# Fitting a nanobody to an ESAT-6-like protein

A glutamate projects from a helix of the target, an ESAT-6-like protein, and meets charged, polar and nonpolar side chains of our starting nanobody all at once. Around it lie small alanines, a leucine, glutamines, lysines and further acidic residues. Every structure and binding effect described here is a computed estimate, untested by experiment.

Target sequence: MQIRVDYEQVHQSASMIKQKAAQYDETIQKIYSRMYQMQSVWQGSDNQAFIDKLEQFKPQLNRMTEIIEQYALYLQKSADNYQALLQDRIMKAKNLA

Starting nanobody (VHH, 123 residues): QVQLQESGGGLVQAGGSLRLSCTTSGFPSDILALSWFRQAPGEEREFVGAIRTIVGRTDYADSVKGRFTISRDNAKNTFYLQMNSLKTEDTAVYYCAASTITSDPRTYPYEYWGQGTQVTVSS

In silico complex, binder last:
Amino acid sequence: MQIRVDYEQVHQSASMIKQKAAQYDETIQKIYSRMYQMQSVWQGSDNQAFIDKLEQFKPQLNRMTEIIEQYALYLQKSADNYQALLQDRIMKAKNLA
Amino acid sequence: QVQLQESGGGLVQAGGSLRLSCTTSGFPSDILALSWFRQAPGEEREFVGAIRTIVGRTDYADSVKGRFTISRDNAKNTFYLQMNSLKTEDTAVYYCAASTITSDPRTYPYEYWGQGTQVTVSS
Repeated sequence: MQIRVDYEQVHQSASMIKQKAAQYDETIQKIYSRMYQMQSVWQGSDNQAFIDKLEQFKPQLNRMTEIIEQYALYLQKSADNYQALLQDRIMKAKNLA
Repeated sequence: QVQLQESGGGLVQAGGSLRLSCTTSGFPSDILALSWFRQAPGEEREFVGAIRTIVGRTDYADSVKGRFTISRDNAKNTFYLQMNSLKTEDTAVYYCAASTITSDPRTYPYEYWGQGTQVTVSS
């Protein structure tokens, strides 16, 4: 009997979510980088008010990245625990036989 | 038991380079953020830089940006601080710090700290 390798699928999902978290984070950094570049080209109180609002948003965007990272780690850890449990039960089954 | 062990400190001439290591072991869960701090005599501890381990993004203090680089070797459970173009004002005890509960390098307290390694930059 071959047990379907669900933990490998969970590992693959964790890796994909990690990659998506990195892409999301990179996009955020690019948006803010371009905002700071505009600051050097566009002078005025309207530009500063816009930048101030975007800076207020930044912590919330960084928190979203953190949630996605923690979910990927949760999936990875769950797959590792399942793999260890399965190996332990296989070992015990061999000893009972 | 949790260990953060810094190494690689020493005496170096201004303009030189030095690489610090932070070896990690015994952590109850994955490290989400690792940061380097420094403290010169009579001064408050200063943020140097950090790495967000899952996404791999690094962040640096303005005073070291472009000169210092943080990297990671997962196979050795080790983080590095590569310090180039060293200045006398970089003289300090350097600490690594880690968090397992947040990946945000600047807004959360770090729960694990190393004992520090001395870096001295002479002219």

Numbering runs sequentially along each chain, with no antibody scheme. The glutamate is target E69, approached by the binder's CDR2 and CDR3 loops, while CDR1 rests on target L73. Each candidate adds one substitution to the baseline, the best design so far, and only an improvement is carried forward.

## R52→Y

Does R52→Y loosen the binder's hold on the target? Yes, the predicted hold is reduced. In the baseline, R52 of CDR2 forms a salt bridge with target E69. With tyrosine, the binder cannot be placed reliably, perhaps because a neutral ring cannot supply the positive charge that complements glutamate.

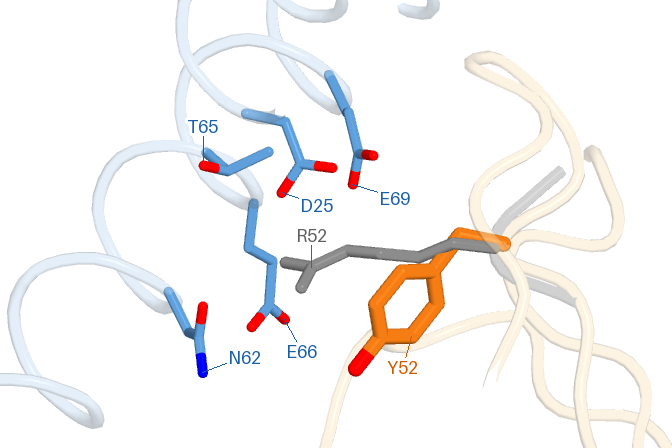
R52→Y is laid onto the earlier pose near target D25, E66 and E69, with the old side chain gray, the new one orange and target residues blue. Each close-up shows one of several predicted models, with close polar atoms joined by dashes; the description keeps to bonds found in a majority of the models.

## S29→D

Should S29→D go into affinity maturation? It is optional, since predicted binding seems unaffected. S29 in CDR1 only grazes target K77, whereas aspartate forms a salt bridge with it, and binder S103 gains a backbone hydrogen bond to target E66. These contacts may only repay the cost of shedding water. The baseline keeps serine.

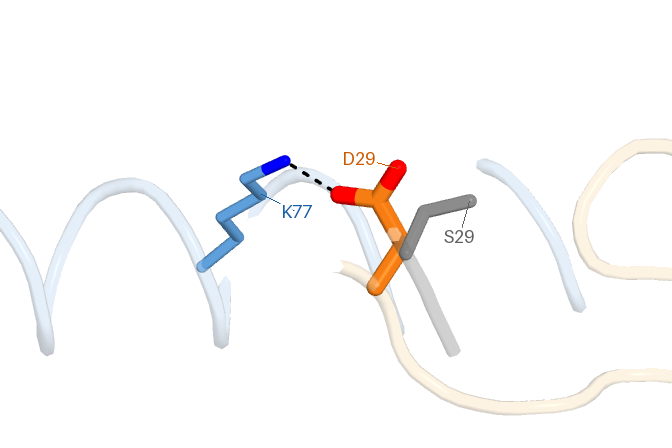
S29→D is shown beside target K77.

## L32→D

Does L32→D leave binding better or worse than the baseline? Worse, by prediction. L32 in CDR1 lies against target L73, and the aspartate variant finds no dependable pose. A charged group is probably a poor neighbor for that hydrophobic side chain.

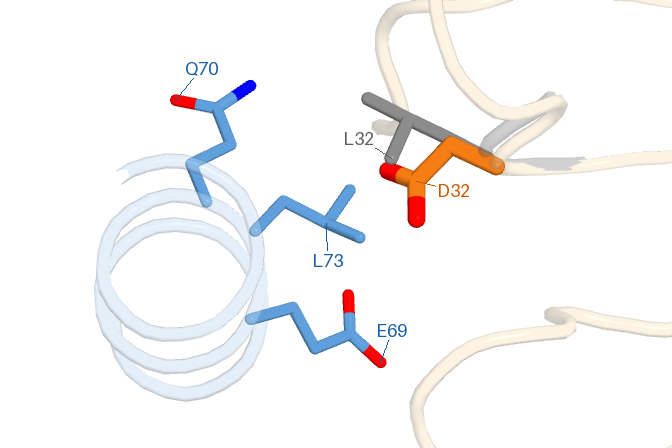
L32→D is overlaid on the earlier pose with target E69, Q70 and L73.

## A33→I

Would A33→I strengthen the binder's grip? Yes, it is predicted to, and this candidate becomes the baseline. Neither residue at this CDR1 position touches the target steadily, so the differences appear elsewhere.

Binder V55 now meets target T65, while binder T102 trades its hydrogen bond to target E66 for one to E69 and settles against Q70. Hydrogen bonds from the binder's I101 backbone to target Q70 and from binder S103 to target E69 disappear. The bulkier isoleucine may reposition the loops from within, though the contacts alone do not explain the gain.

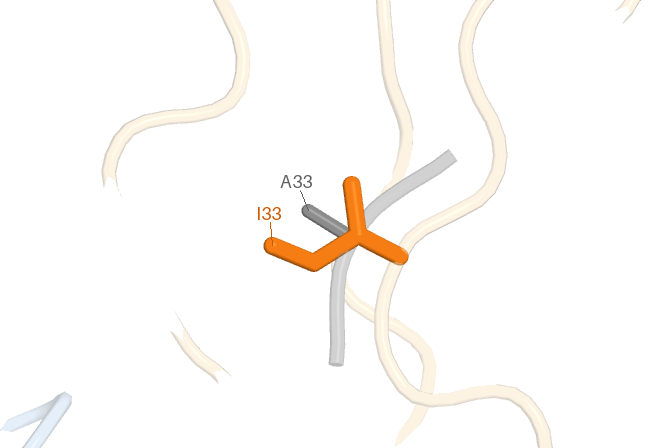
A33→I is shown with no target residue close enough to draw.

## R52→K

What is the likely effect of R52→K? A large loss in predicted binding. Lysine keeps the positive charge, yet the modeled complex, with its salt bridge to target E69, is no longer reliable. Charge alone therefore seems insufficient. Arginine's longer reach and flat, hydrogen-bonding tip may both matter.

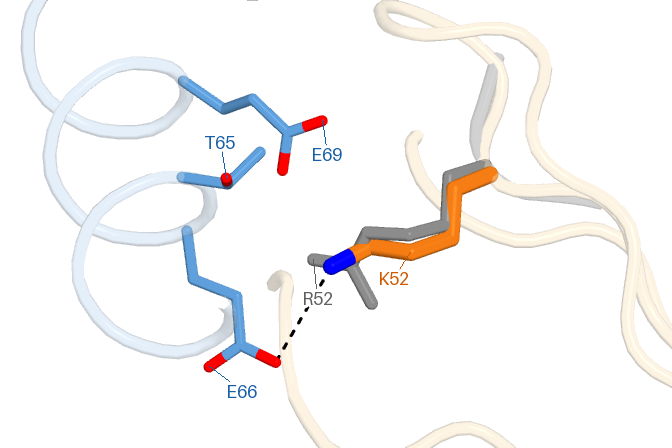
R52→K appears with target T65, E66 and E69.

## V55→I

Were the binder to carry V55→I, how would it fare? It is expected to fare far worse than the baseline. V55 in CDR2 nestles among target A21, A22, D25, T65 and E69. Isoleucine adds just one carbon but yields no convincing pose, which suggests that there is little spare room above those alanines.

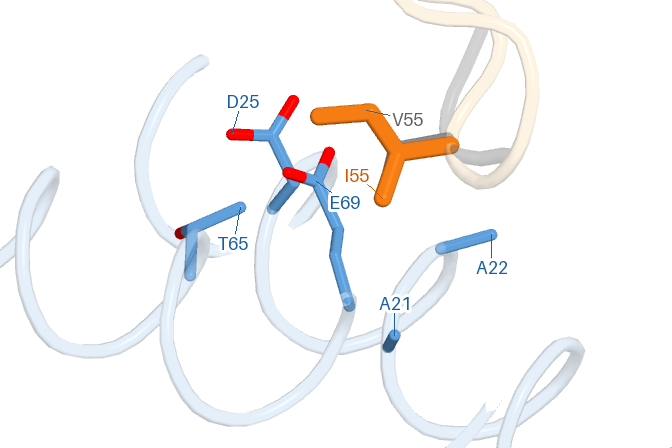
V55→I is shown among target A21, A22, D25, T65 and E69.

## T102→Q

Does T102→Q reduce the hold on the target? No, the computed hold is about the same, and threonine stays. T102 in CDR3 hydrogen-bonds to target E69 and leans on Q70. Glutamine does likewise, and also touches target E66 and bonds to its backbone. The cost of ordering a longer, flexible side chain may offset these additions.

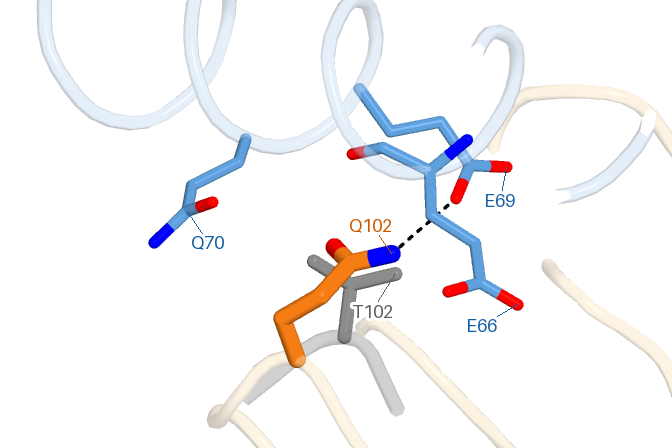
T102→Q appears beside target E66, E69 and Q70.

## R57→S

Does R57→S belong in affinity maturation? No, it is predicted to undermine binding severely. R57 in CDR2 lies along target D25 and Q29 and forms a salt bridge with D25. Serine, short and neutral, probably supplies neither the packing nor the charge pairing, and the binder's placement becomes uncertain.

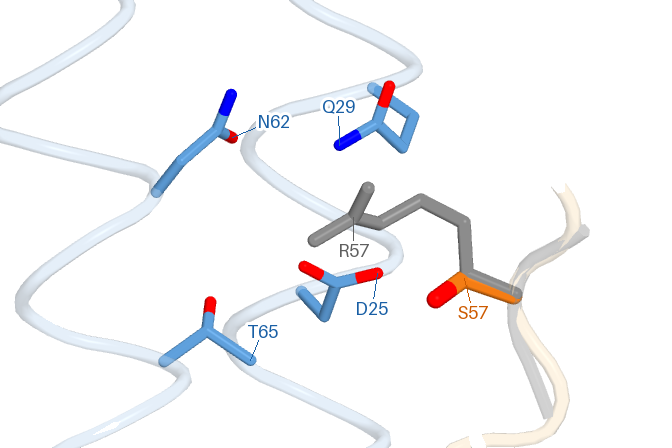
R57→S is laid onto the earlier pose near target D25, Q29, N62 and T65.

## I54→L

Is binding better or worse with I54→L? Worse, in the model. I54 in CDR2 presses against target K18 and E69, whose carbon stems offer nonpolar surface despite their charged ends. Leucine has the same size but gives no trustworthy pose, so the position of the branch likely matters.

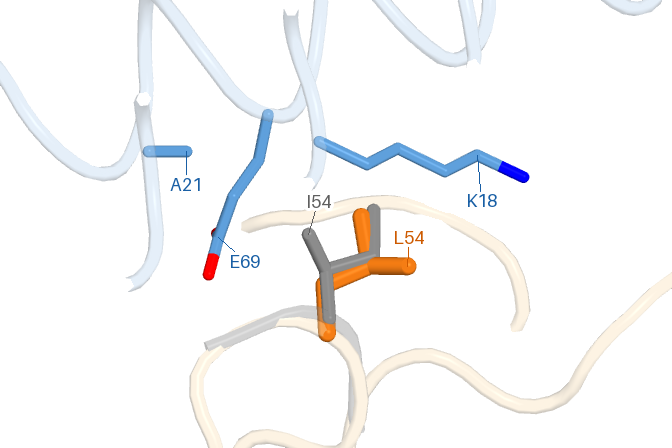
I54→L is shown with target K18, A21 and E69.

## V55→L

Would V55→L tighten the grip? No, the predicted grip is much weaker. Valine's fit against target A21, A22 and their neighbors gives way to an unresolved arrangement. Leucine and isoleucine branch differently and both fare badly, which points to excess bulk.

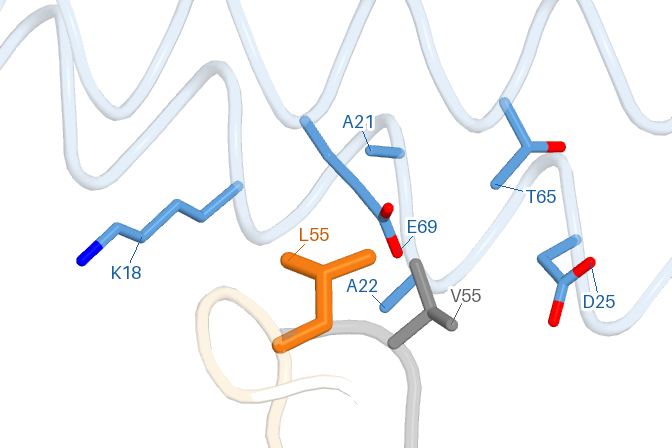
V55→L appears among target K18, A21, A22, D25, T65 and E69.

## R52→H

What should we expect from R52→H? Likely a large loss in modeled binding. Histidine is shorter than arginine and mostly uncharged at neutral pH, so it probably cannot maintain the salt bridge to target E69. As with tyrosine and lysine, no reliable complex emerges.

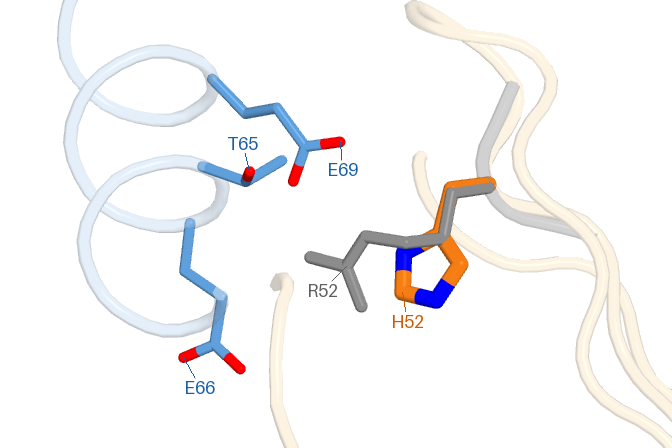
R52→H is overlaid on the earlier pose with target T65, E66 and E69.

## V55→K

How would a binder carrying V55→K fare? Worse than the baseline, according to the prediction. The binder adopts a different pose, in which lysine lies against target E26, away from valine's place by A21 and A22. It also comes close to the like charge of target K30. A long, charged side chain seems ill suited to the original niche, and repulsion may penalize the new one.

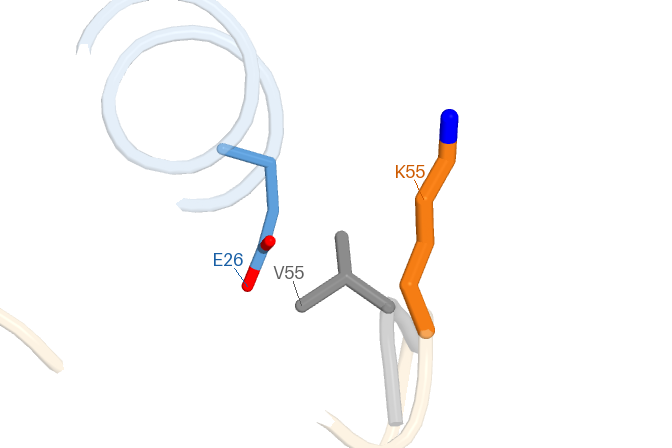
V55→K is shown near target E26, with the old binder laid onto the new pose.

## R57→K

Does R57→K weaken the binder's hold? Yes, the predicted hold drops sharply. Lysine could in principle pair with target D25, but this candidate has no well-defined pose. Together with the serine result, that suggests arginine's broad tip is needed to pair with target D25 while resting on Q29.

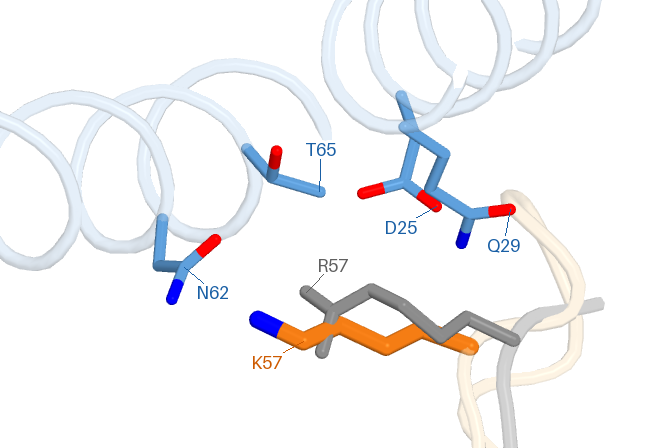
R57→K appears with target D25, Q29, N62 and T65.

## V55→T

Should V55→T be taken into affinity maturation? No, computed binding suffers greatly. Threonine nearly matches valine's shape but replaces a methyl with a hydroxyl, and the binder no longer docks convincingly. Burying that hydroxyl near target A21 and A22 may strip it of water without offering a hydrogen-bond partner.

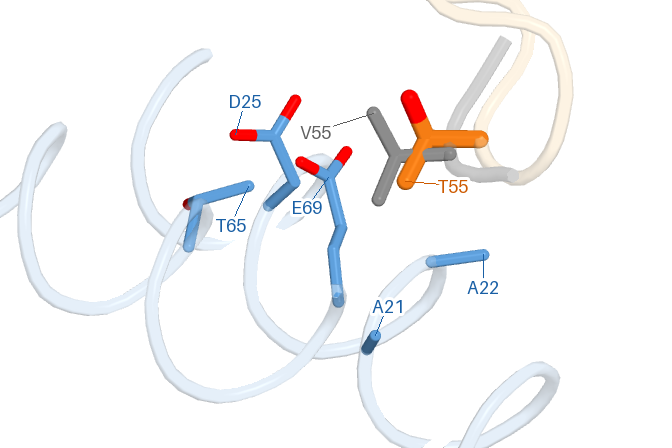
V55→T is laid onto the earlier pose among target A21, A22, D25, T65 and E69.

## V55→A

Does V55→A bind better or worse than the baseline? It is predicted to bind worse, with no dependable pose. Alanine probably leaves empty some of the space that valine fills between target A21, A22 and T65. The penalty is milder than for isoleucine or leucine, so underfilling may be easier to tolerate than crowding.

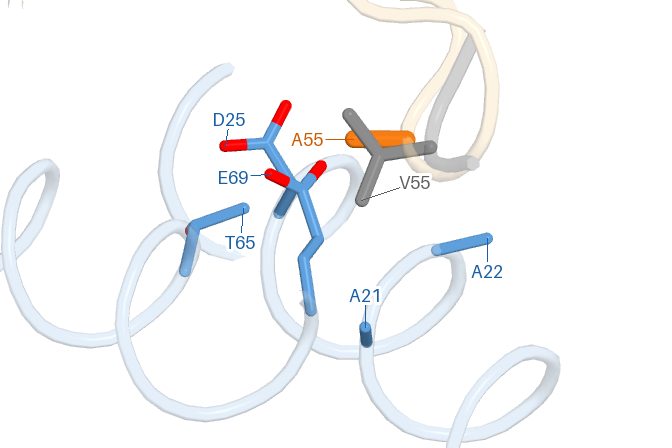
V55→A is shown with target A21, A22, D25, T65 and E69.

## D30→L

Would D30→L give a stronger grip? No, the modeled grip weakens greatly. D30 in CDR1, which touches target L73 in the starting design, forms a salt bridge with target K18 in the current baseline. Leucine leaves the binder's position unsettled, perhaps because it removes both charge and polarity in polar surroundings.

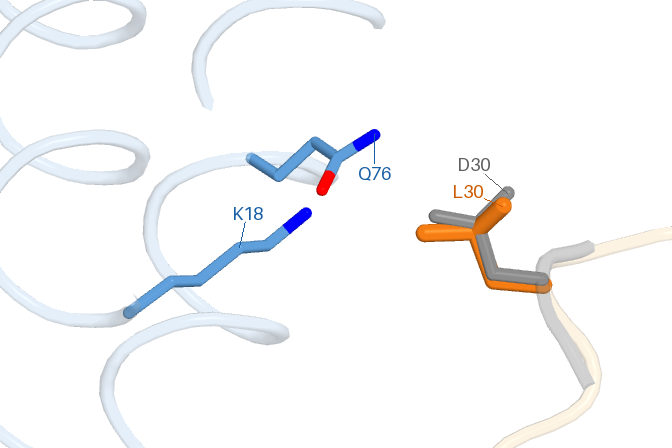
D30→L is overlaid on the earlier pose near target K18 and Q76.

## P28→V

What is P28→V likely to do? It brings a predicted gain in binding and joins A33→I in the baseline. Neither proline nor valine at this CDR1 position makes lasting contact with the target, but nearby binder D30 switches its salt bridge from target K18 to K77. Proline restricts the backbone, so replacing it may let the loop sit more favorably.

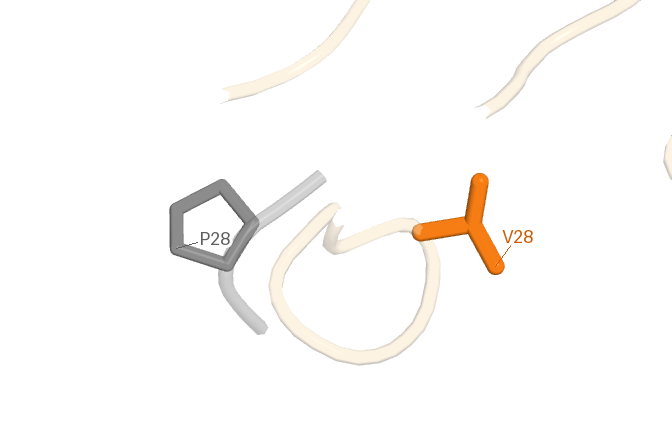
P28→V is shown with the old binder laid onto the new pose and no target residue close enough to draw.

## T102→S

Were the binder to carry T102→S, how would it compare? It is expected to fare better, and it becomes the baseline. Serine keeps threonine's contact with target E66 and its hydrogen bond to E69. It adds a bond to the backbone of target E66, and its own backbone bonds to Q70 in place of the earlier packing.

Target Q70 also gains contact with binder L32 and a hydrogen bond from the backbone of binder T100. Dropping a methyl while keeping the hydroxyl plausibly lets CDR3 sit closer to the helix, which the longer glutamine may not allow.

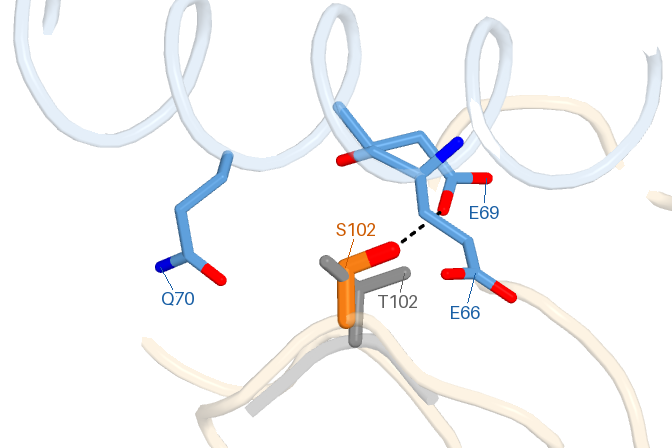
T102→S appears beside target E66, E69 and Q70.

## D30→N

Does D30→N lessen the binder's hold? No, the predicted hold is essentially unchanged, and aspartate stays. Asparagine still rests against target K77 but loses the salt bridge. Set beside the leucine result, this suggests that a small polar side chain matters more than charge, although the two candidates come from different baselines.

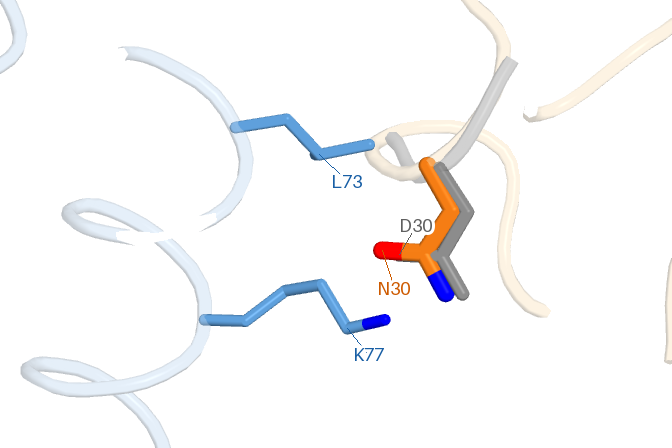
D30→N is shown with target L73 and K77.

## P28→V, A33→I and T102→S together

The best design overall carries these three substitutions. Its predicted binding is far better than that of the start, with moderate confidence in the modeled interface.

Final sequence: QVQLQESGGGLVQAGGSLRLSCTTSGFVSDILILSWFRQAPGEEREFVGAIRTIVGRTDYADSVKGRFTISRDNAKNTFYLQMNSLKTEDTAVYYCAASTISSDPRTYPYEYWGQGTQVTVSS

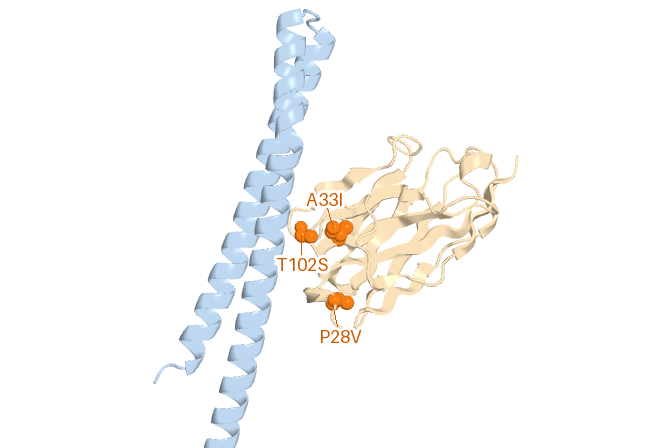
The final complex shows the target in pale blue and the binder in pale orange, with the side chains changed by P28→V, A33→I and T102→S as orange spheres.

So what does this target want from a binder? The predictions favor a CDR2 with arginines at 52 and 57, paired with target E69 and D25 respectively. Between them, they favor isoleucine at 54 against target K18 and E69, and valine at 55 over target A21 and A22. Even conservative replacements are best avoided here, including lysine for either arginine, leucine at 54, and larger, smaller or more polar residues at 55.

In CDR1, the predictions favor a small polar residue at 30 beside target K77 and a hydrophobic leucine at 32 against target Q70 and L73, and they disfavor leucine at 30 or aspartate at 32. Valine at 28 and isoleucine at 33 appear to help indirectly. In CDR3, they favor a compact serine at 102, hydrogen-bonded to target E66, E69 and Q70. An added salt bridge or hydrogen bond does not by itself ensure better predicted binding, so judge each one alongside the fit of its loop.